Target, a putative nucleic acid-binding protein from Neolewinella: MRAVIADTSCLIIFTKLDQLDILRDTFQGLATTDKVAEEFGPLPNWINVTTEYDRGLYTELSQTLGIGESSCIALAAGEQDALLIIDDRQAKRTAEGIGVECIGSLGTLLIAKQHGVIDQVGHLLDEIQKTDFRVSKKIIDTVRRLAGEL

Starting minibinder, 76 residues: DEEEEERIEFLKRFIDVFIELFEDMDGGDSRRLKRAAAKVGSRLGRAETPDEQLAILVRLFDVIIDYFMYDEDDEQ

Backbone model:
Amino acid sequence: MRAVIADTSCLIIFTKLDQLDILRDTFQGLATTDKVAEEFGPLPNWINVTTEYDRGLYTELSQTLGIGESSCIALAAGEQDALLIIDDRQAKRTAEGIGVECIGSLGTLLIAKQHGVIDQVGHLLDEIQKTDFRVSKKIIDTVRRLAGEL
Amino acid sequence: DEEEEERIEFLKRFIDVFIELFEDMDGGDSRRLKRAAAKVGSRLGRAETPDEQLAILVRLFDVIIDYFMYDEDDEQ
């Protein structure tokens, strides 16, 4: 079973949608770090908050990346098979460079639909466009097409 | 087997979107999609479970998102 790790942005987006349970129902367990929890605030008890990640790597990454992102990448790098949910482009490239597999928040919605956790993504995409989450109309339309809702 | 049919239809839509993006691309961005396509084809041919299929799609979807965000950073 692969470890699934969520960065702050993913938690914020799904909380703004009032759909944090999608993450619980899509994945077999969800983890994050103490740094993300400090940044985000109170989390439901089904999210495993940990402090056990390579501090040397975290310190190195934090020179160029955000604190939450750095801690999540360091946590993911210590797992034999992890999936990191993270949206920042530079953080994703850095994680991939050290062998950590990543996906963004929109990809997570597609996985949730494919697993049968949600019936449609379109309504959630409409709600996301009302938030401060920066995403182009072209990406939104692509997600609708991939979901079979266009 | 109904669930398997839904996954196959998702893969078809994914491939169609990927091909369309590839036809619109120039130069360096096409190398990233070409590498992703090669990985997808090889891994899909070996995928035996729904979880393996999702892992393959996670990687390809991330390449698609990165392409659109990079080339159209100024658009909304």
């Amino acid at each position: 079973m692969r470890a699934v790790i969520a960065d702050t942005s993913c938690l914020i987006i799904f909380t703004k949608l009032d759909q944090l349970d999608i993450l619980r129902d899509t994945f077999q367990g969800l983890a994050t770090t103490d740094k993300v929890a400090e940044e985000f605030g109170p989390l439901p008890n089904w999210i495993n908050v940990t402090t056990e990640y390579d501090r040397g790597l975290y310190t190195e990454l934090s020179q160029t990346l955000g604190i939450g992102e750095s801690s999540c990448i360091a946590l993911a790098a210590g797992e034999q098979d992890a999936l990191l949910i993270i949206d920042d482009r530079q953080a994703k490239r850095t994680a991939e460079g050290i062998g950590v597999e990543c996906i963004g928040s929109l990809g997570t919605l597609l996985i949730a639909k494919q697993h049968g956790v949600i019936d449609q993504v379109g309504h959630l995409l409409d709600e996301i466009q009302k938030t401060d989450f920066r995403v182009s109309k072209k990406i939104i339309d692509t997600v609708r097409r991939l979901a079979g809702e266009l | 087997d109904e669930e398997e049919e839904e996954r196959i239809e998702f893969l078809k839509r994914f491939i169609d979107v990927f091909i369309e993006l590839f036809e619109d691309m120039d130069g360096g961005d096409s190398r990233r999609l070409k590498r992703a396509a090669a990985k997808v084809g090889s891994r899909l041919g070996r995928a035996e479970t729904p979880d393996e299929q999702l892992a393959i799609l996670v990687r390809l979807f991330d390449v698609i998102i990165d392409y659109f965000m990079y080339d159209e950073d100024d658009e909304q």

The site combines a hydrophobic surface, including target L110, I111, I139, V143 and L146, with charged residues such as R89, K92, R93, E101 and R145. The binder's first helix lies against the stretch around target L146, while its third runs across the site from Q114 to K138. All structures and binding changes here come from a model judging predicted interfaces, not from measurement. Each candidate alters the current lead, initially the starting design, and is compared with it.

## Candidate 1

Problem: What does A55I do in the binder's third helix?

Solution: It ranks better and becomes the lead. A55 only grazes target R2 and E101, whereas isoleucine reaches L83, probably adding hydrophobic burial. Elsewhere, binder R59 gains a salt bridge to target E101, and binder D62 loses its bridge to K92.

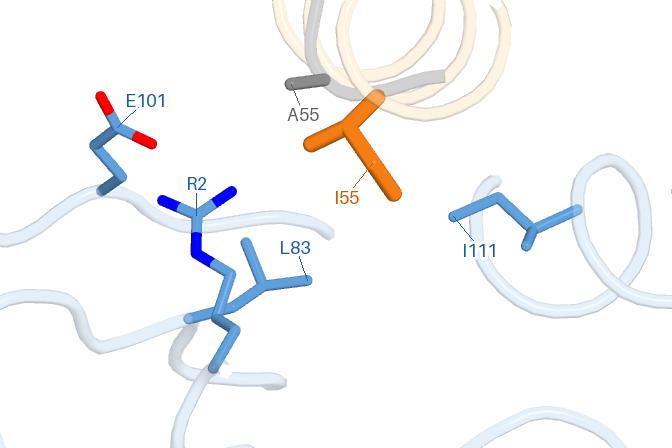
A55I near target R2, L83, E101 and I111, with the old side chain gray, the new one orange and target residues blue. Each close-up shows one of several predicted models, with close polar atoms joined by dashes; the text goes by what most predictions agree on, which may be fewer bonds.

## Candidate 2

Problem: How do E52Q, D66E and F68I fare together in the third helix?

Solution: Predicted binding is improved, and all three are kept. Position 52 makes no lasting contact either way. The longer E66 pairs with target R93 instead of K92, which binder D62 takes up again. I68 adds target I139 to the K138 contact F68 had. No single change can take the credit.

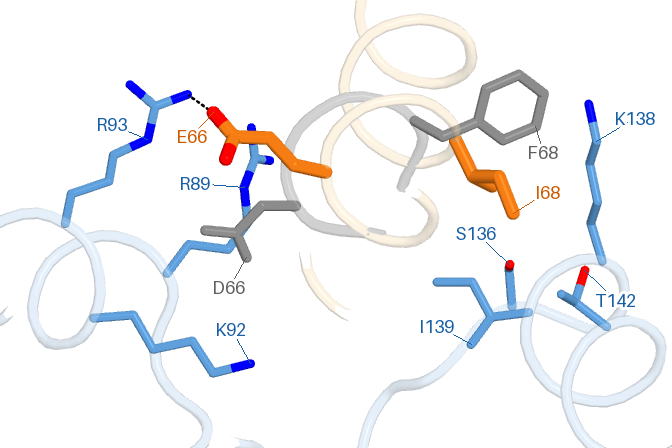
F68I and D66E with target R89, K92, R93, K138 and I139.

## Candidate 3

Problem: What follows from F10H and R13P in the first helix, with D62N in the third?

Solution: The modelled interface deteriorates, so the lead stands. F10 lay against target L110, Q114 and L146, and R13 hydrogen-bonded to the backbone of R145 and L146. Neither replacement holds a contact, and proline tends to disrupt helices. N62 hydrogen-bonds to target K92 and the C102 backbone but gives up the salt bridge.

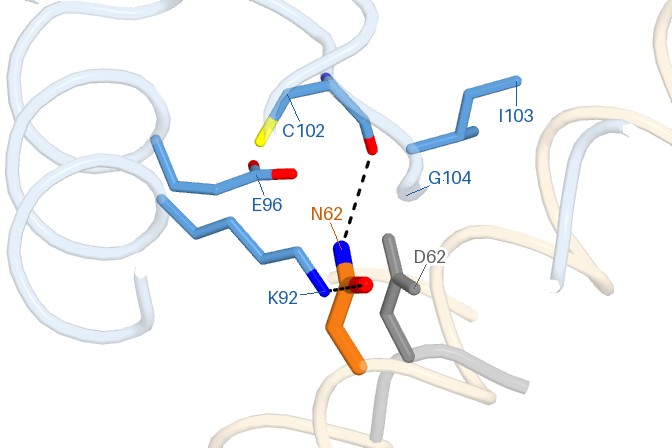
D62N beside target K92 and C102.

## Candidate 4

Problem: What if the third helix carries D62M and M69A?

Solution: This pair ranks worse and is dropped. M62 touches target V143 but cannot pair with K92 as aspartate did. The short A69 keeps target I139 and loses R89, and binder E66 loses its bridge to R93. The new hydrophobic contact apparently does not repay these losses.

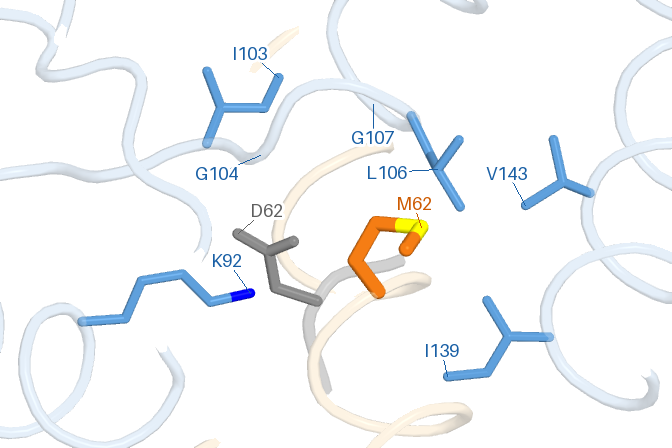
D62M among target K92, I103 and V143.

## Candidate 5

Problem: How does the first helix respond to R7S, R13K and D16S?

Solution: The design is predicted to bind far more weakly and is discarded. S7 gains a hydrogen bond to target Q114, and S16 loses only a faint contact with R145. K13 keeps the positive charge but none of arginine's backbone hydrogen bonds, suggesting that the guanidinium group matters, though this change is not isolated.

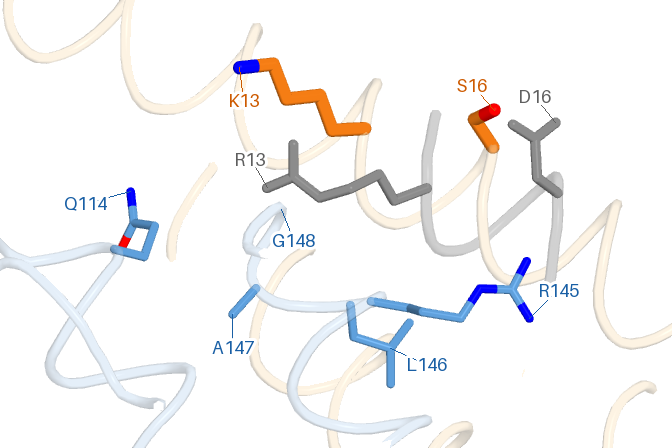
R13K and D16S near target R145, L146 and G148.

## Candidate 6

Problem: What comes of combining F14V in the first helix with D62E in the third?

Solution: The modelled interface improves, giving a new lead. V14 still touches target L146, as phenylalanine did. One carbon longer than aspartate, E62 keeps the K92 salt bridge while reaching I103 and hydrogen-bonding to the G104 backbone. That reach is a plausible explanation, although F14V may contribute.

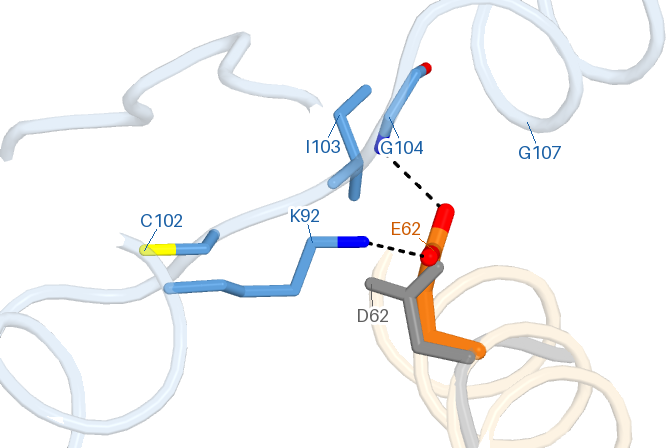
D62E with target K92, I103 and G104.

## Candidate 7

Problem: What is the effect of Y70D, late in the third helix?

Solution: It is predicted to be beneficial and is carried forward. Tyrosine only brushed target R89, while aspartate forms salt bridges with R89 and R93. A negative charge appears to suit this basic patch.

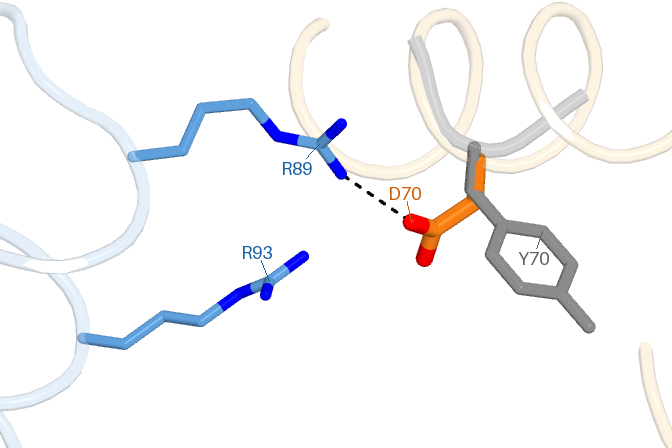
Y70D facing target R89 and R93.

## Candidate 8

Problem: What happens with V17T, D29A and R59L, one in each helix?

Solution: Predicted binding is essentially unchanged, and the lead stays. T17 hydrogen-bonds to target R145, which valine simply rested against, and touches L146. Position 29 has no stable contact before or after. L59 gives up the salt bridge to target E101 and only skims that loop. Gains and losses may cancel.

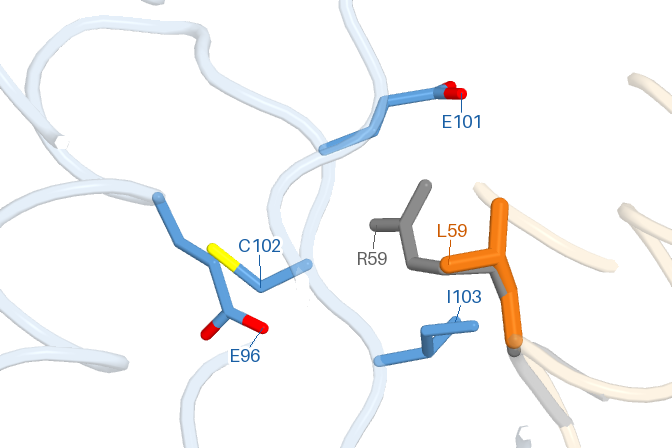
R59L near target E101, C102 and I103.

## Candidate 9

Problem: What does E62M do on its own?

Solution: It ranks far worse and is set aside. Methionine lies against target G104, but the K92 salt bridge, the backbone hydrogen bond and the I103 contact all disappear. Since the side chains are similar in size, the missing carboxylate is the likely cause.

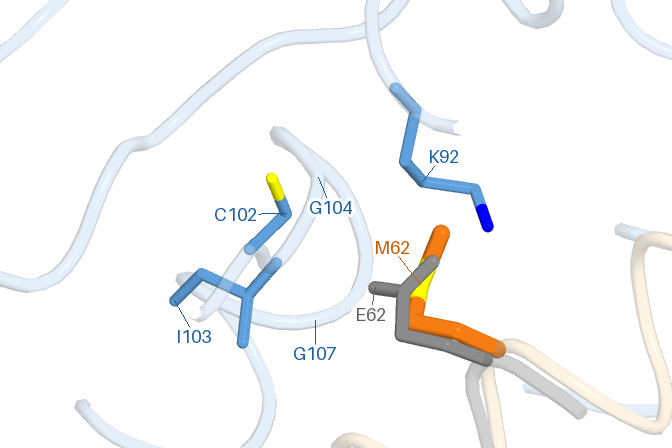
E62M beside target K92, I103 and G104.

## Candidate 10

Problem: How do E62L and I68V affect the third helix?

Solution: Predicted binding is greatly reduced, and neither is kept. Leucine cannot make glutamate's polar bonds to target K92 and G104, and valine shortens the side chain that met K138 and I139. The model finds no reliable placement for this binder, so its new contacts cannot be read.

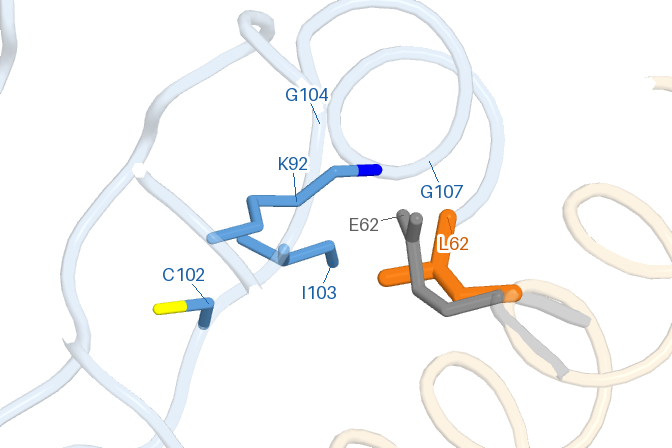
E62L with target K92, I103 and G104.

## Candidate 11

Problem: Does the isomer swap I55L make a difference?

Solution: It is predicted to be deleterious, so isoleucine stays. I55 sits against target L83 and I111; leucine keeps L83 but trades I111 for R2. The branching of isoleucine seems to fit this hydrophobic spot better.

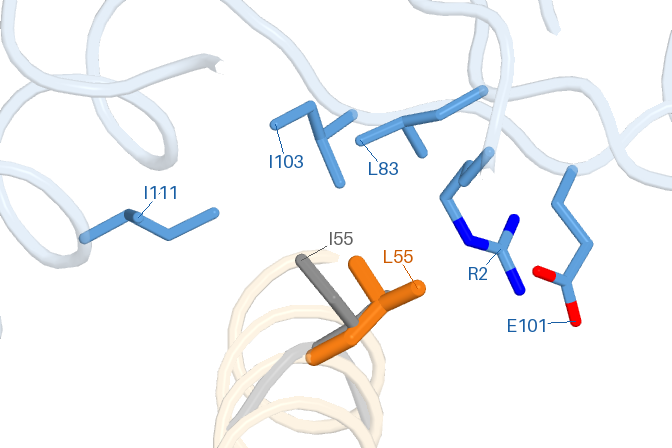
I55L among target R2, L83 and I111.

## Candidate 12

Problem: What results from D51E, I55E and E62F along the third helix?

Solution: The modelled interface deteriorates sharply, leaving the lead in place. Either acid at 51 scarcely reaches target H115. E55 pairs with target R2 but loses I111 and brings its charge close to the acidic E101. F62 meets target L106, G107 and V143, abandoning the bonds to K92 and G104. Both 55 and 62 plausibly contribute.

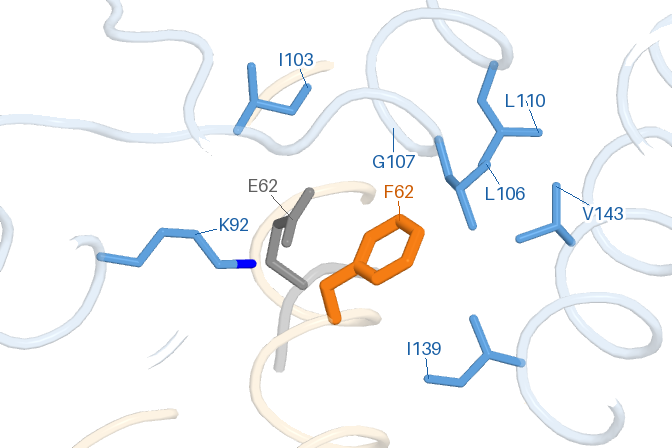
E62F near target K92, L106, G107 and V143.

## Candidate 13

Problem: How does V14W play out in the first helix?

Solution: The binder is predicted to bind more weakly, and valine is retained. Tryptophan keeps target L146, adds L110 and hydrogen-bonds to the L146 backbone. However, binder F10 loses both leucines, and binder R13 loses its hydrogen bond to R145. The bulky ring probably displaces its neighbours.

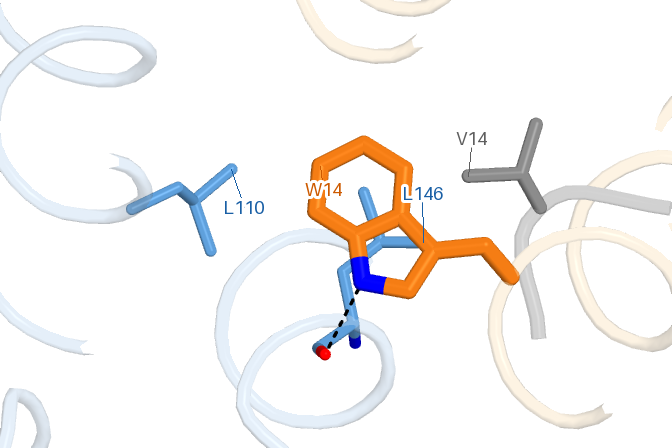
V14W against target L110 and L146.

## Candidate 14

Problem: What about E20D in the first helix, with D51E and R59L in the third?

Solution: The trio ranks better and becomes the lead. D20 preserves the salt bridge to target R145, and E51 now hydrogen-bonds to H115. L59 rests on target E101 without arginine's salt bridge. D51E and R59L also appear in earlier candidates that bring no gain, so the credit cannot be assigned.

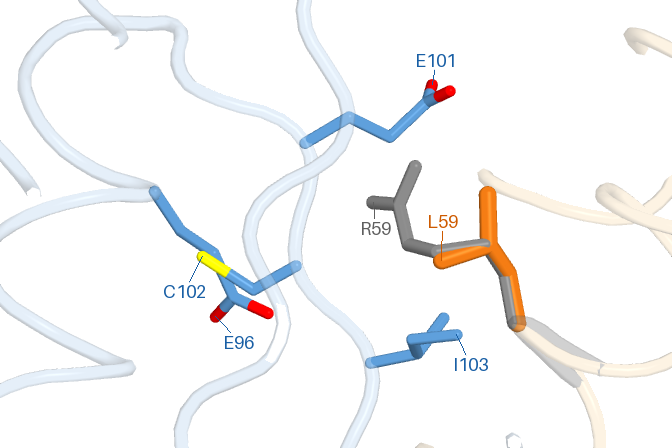
R59L beside target E101 and I103.

## Candidate 15

Problem: Where do E9R in the first helix and E62M and I65L in the third take the design?

Solution: It ranks far worse and is not adopted. E9 had no persistent target contact, I65 lay on target I139, and E62 bonded to K92 and G104. The new pose is too uncertain to interpret, but the result agrees with E62M alone.

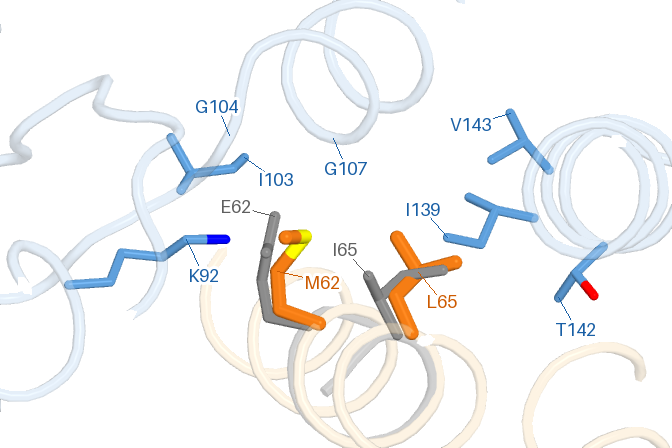
E62M and I65L near target K92, G104 and I139.

## Candidate 16

Problem: What do E62M, I65L and M69A do together?

Solution: Predicted binding is much reduced, so the lead holds. M62 touches target I103 and G107 without glutamate's polar bonds. L65 shifts from target I139 to T142 and V143, and A69 also loses I139. Binder F10 and R13 shed contacts too. Losing the acid at 62 could explain much of this.

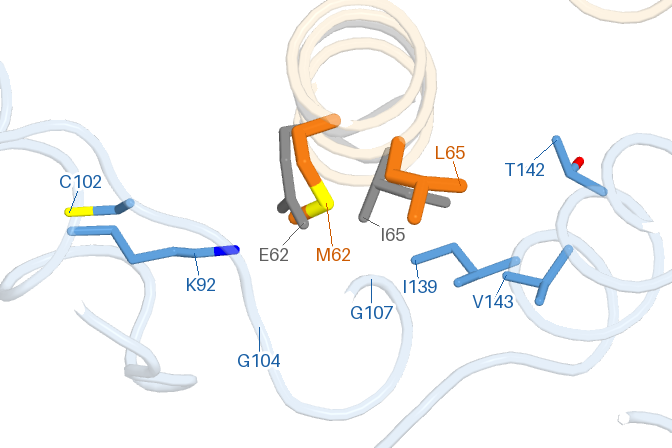
E62M and I65L with target K92, I139, T142 and V143.

## The resulting design

Candidate 14 is the best overall, ranking far better than the start with a confidently predicted interface. It carries F14V, E20D, D51E, E52Q, A55I, R59L, D62E, D66E, F68I and Y70D.

Its sequence: DEEEEERIEFLKRVIDVFIDLFEDMDGGDSRRLKRAAAKVGSRLGRAETPEQQLIILVLLFEVIIEYIMDDEDDEQ

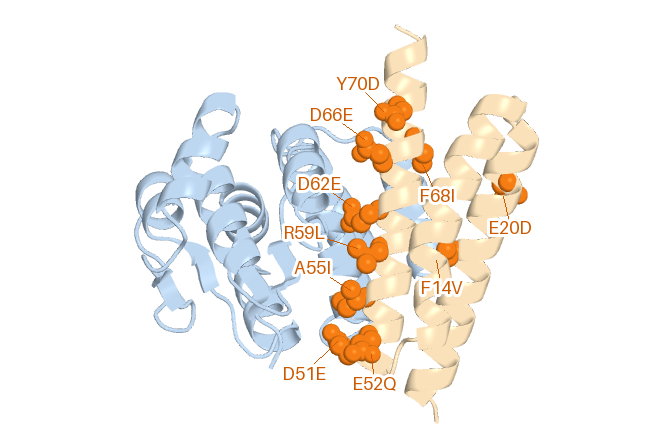
The final complex, target pale blue and binder pale orange, with side chains that differ from the start as orange spheres.

## What this target wants

The predictions favor a hydrophobic face flanked by acids. On the binder's third helix, glutamate at 62 links target K92 to the G104 backbone, and every candidate with an uncharged residue there ranks worse. Aspartate at 70, alongside E66, matches target R89 and R93. Isoleucine at 55 suits target L83, while I65, I68 and M69 cover I139. Binder V58 and F61 lie on the central hydrophobic surface, though neither is varied.

On the first helix, the favored design keeps F10 against target L110 and L146, R13 bonded to the backbone of R145 and L146, a compact V14, and an acid at 20 facing R145.

The predictions disfavor hydrophobic residues at 62, leucine at 55 and tryptophan at 14. Judging only from combined changes, they also argue against replacing F10 or R13, an acid at 55 and alanine at 69.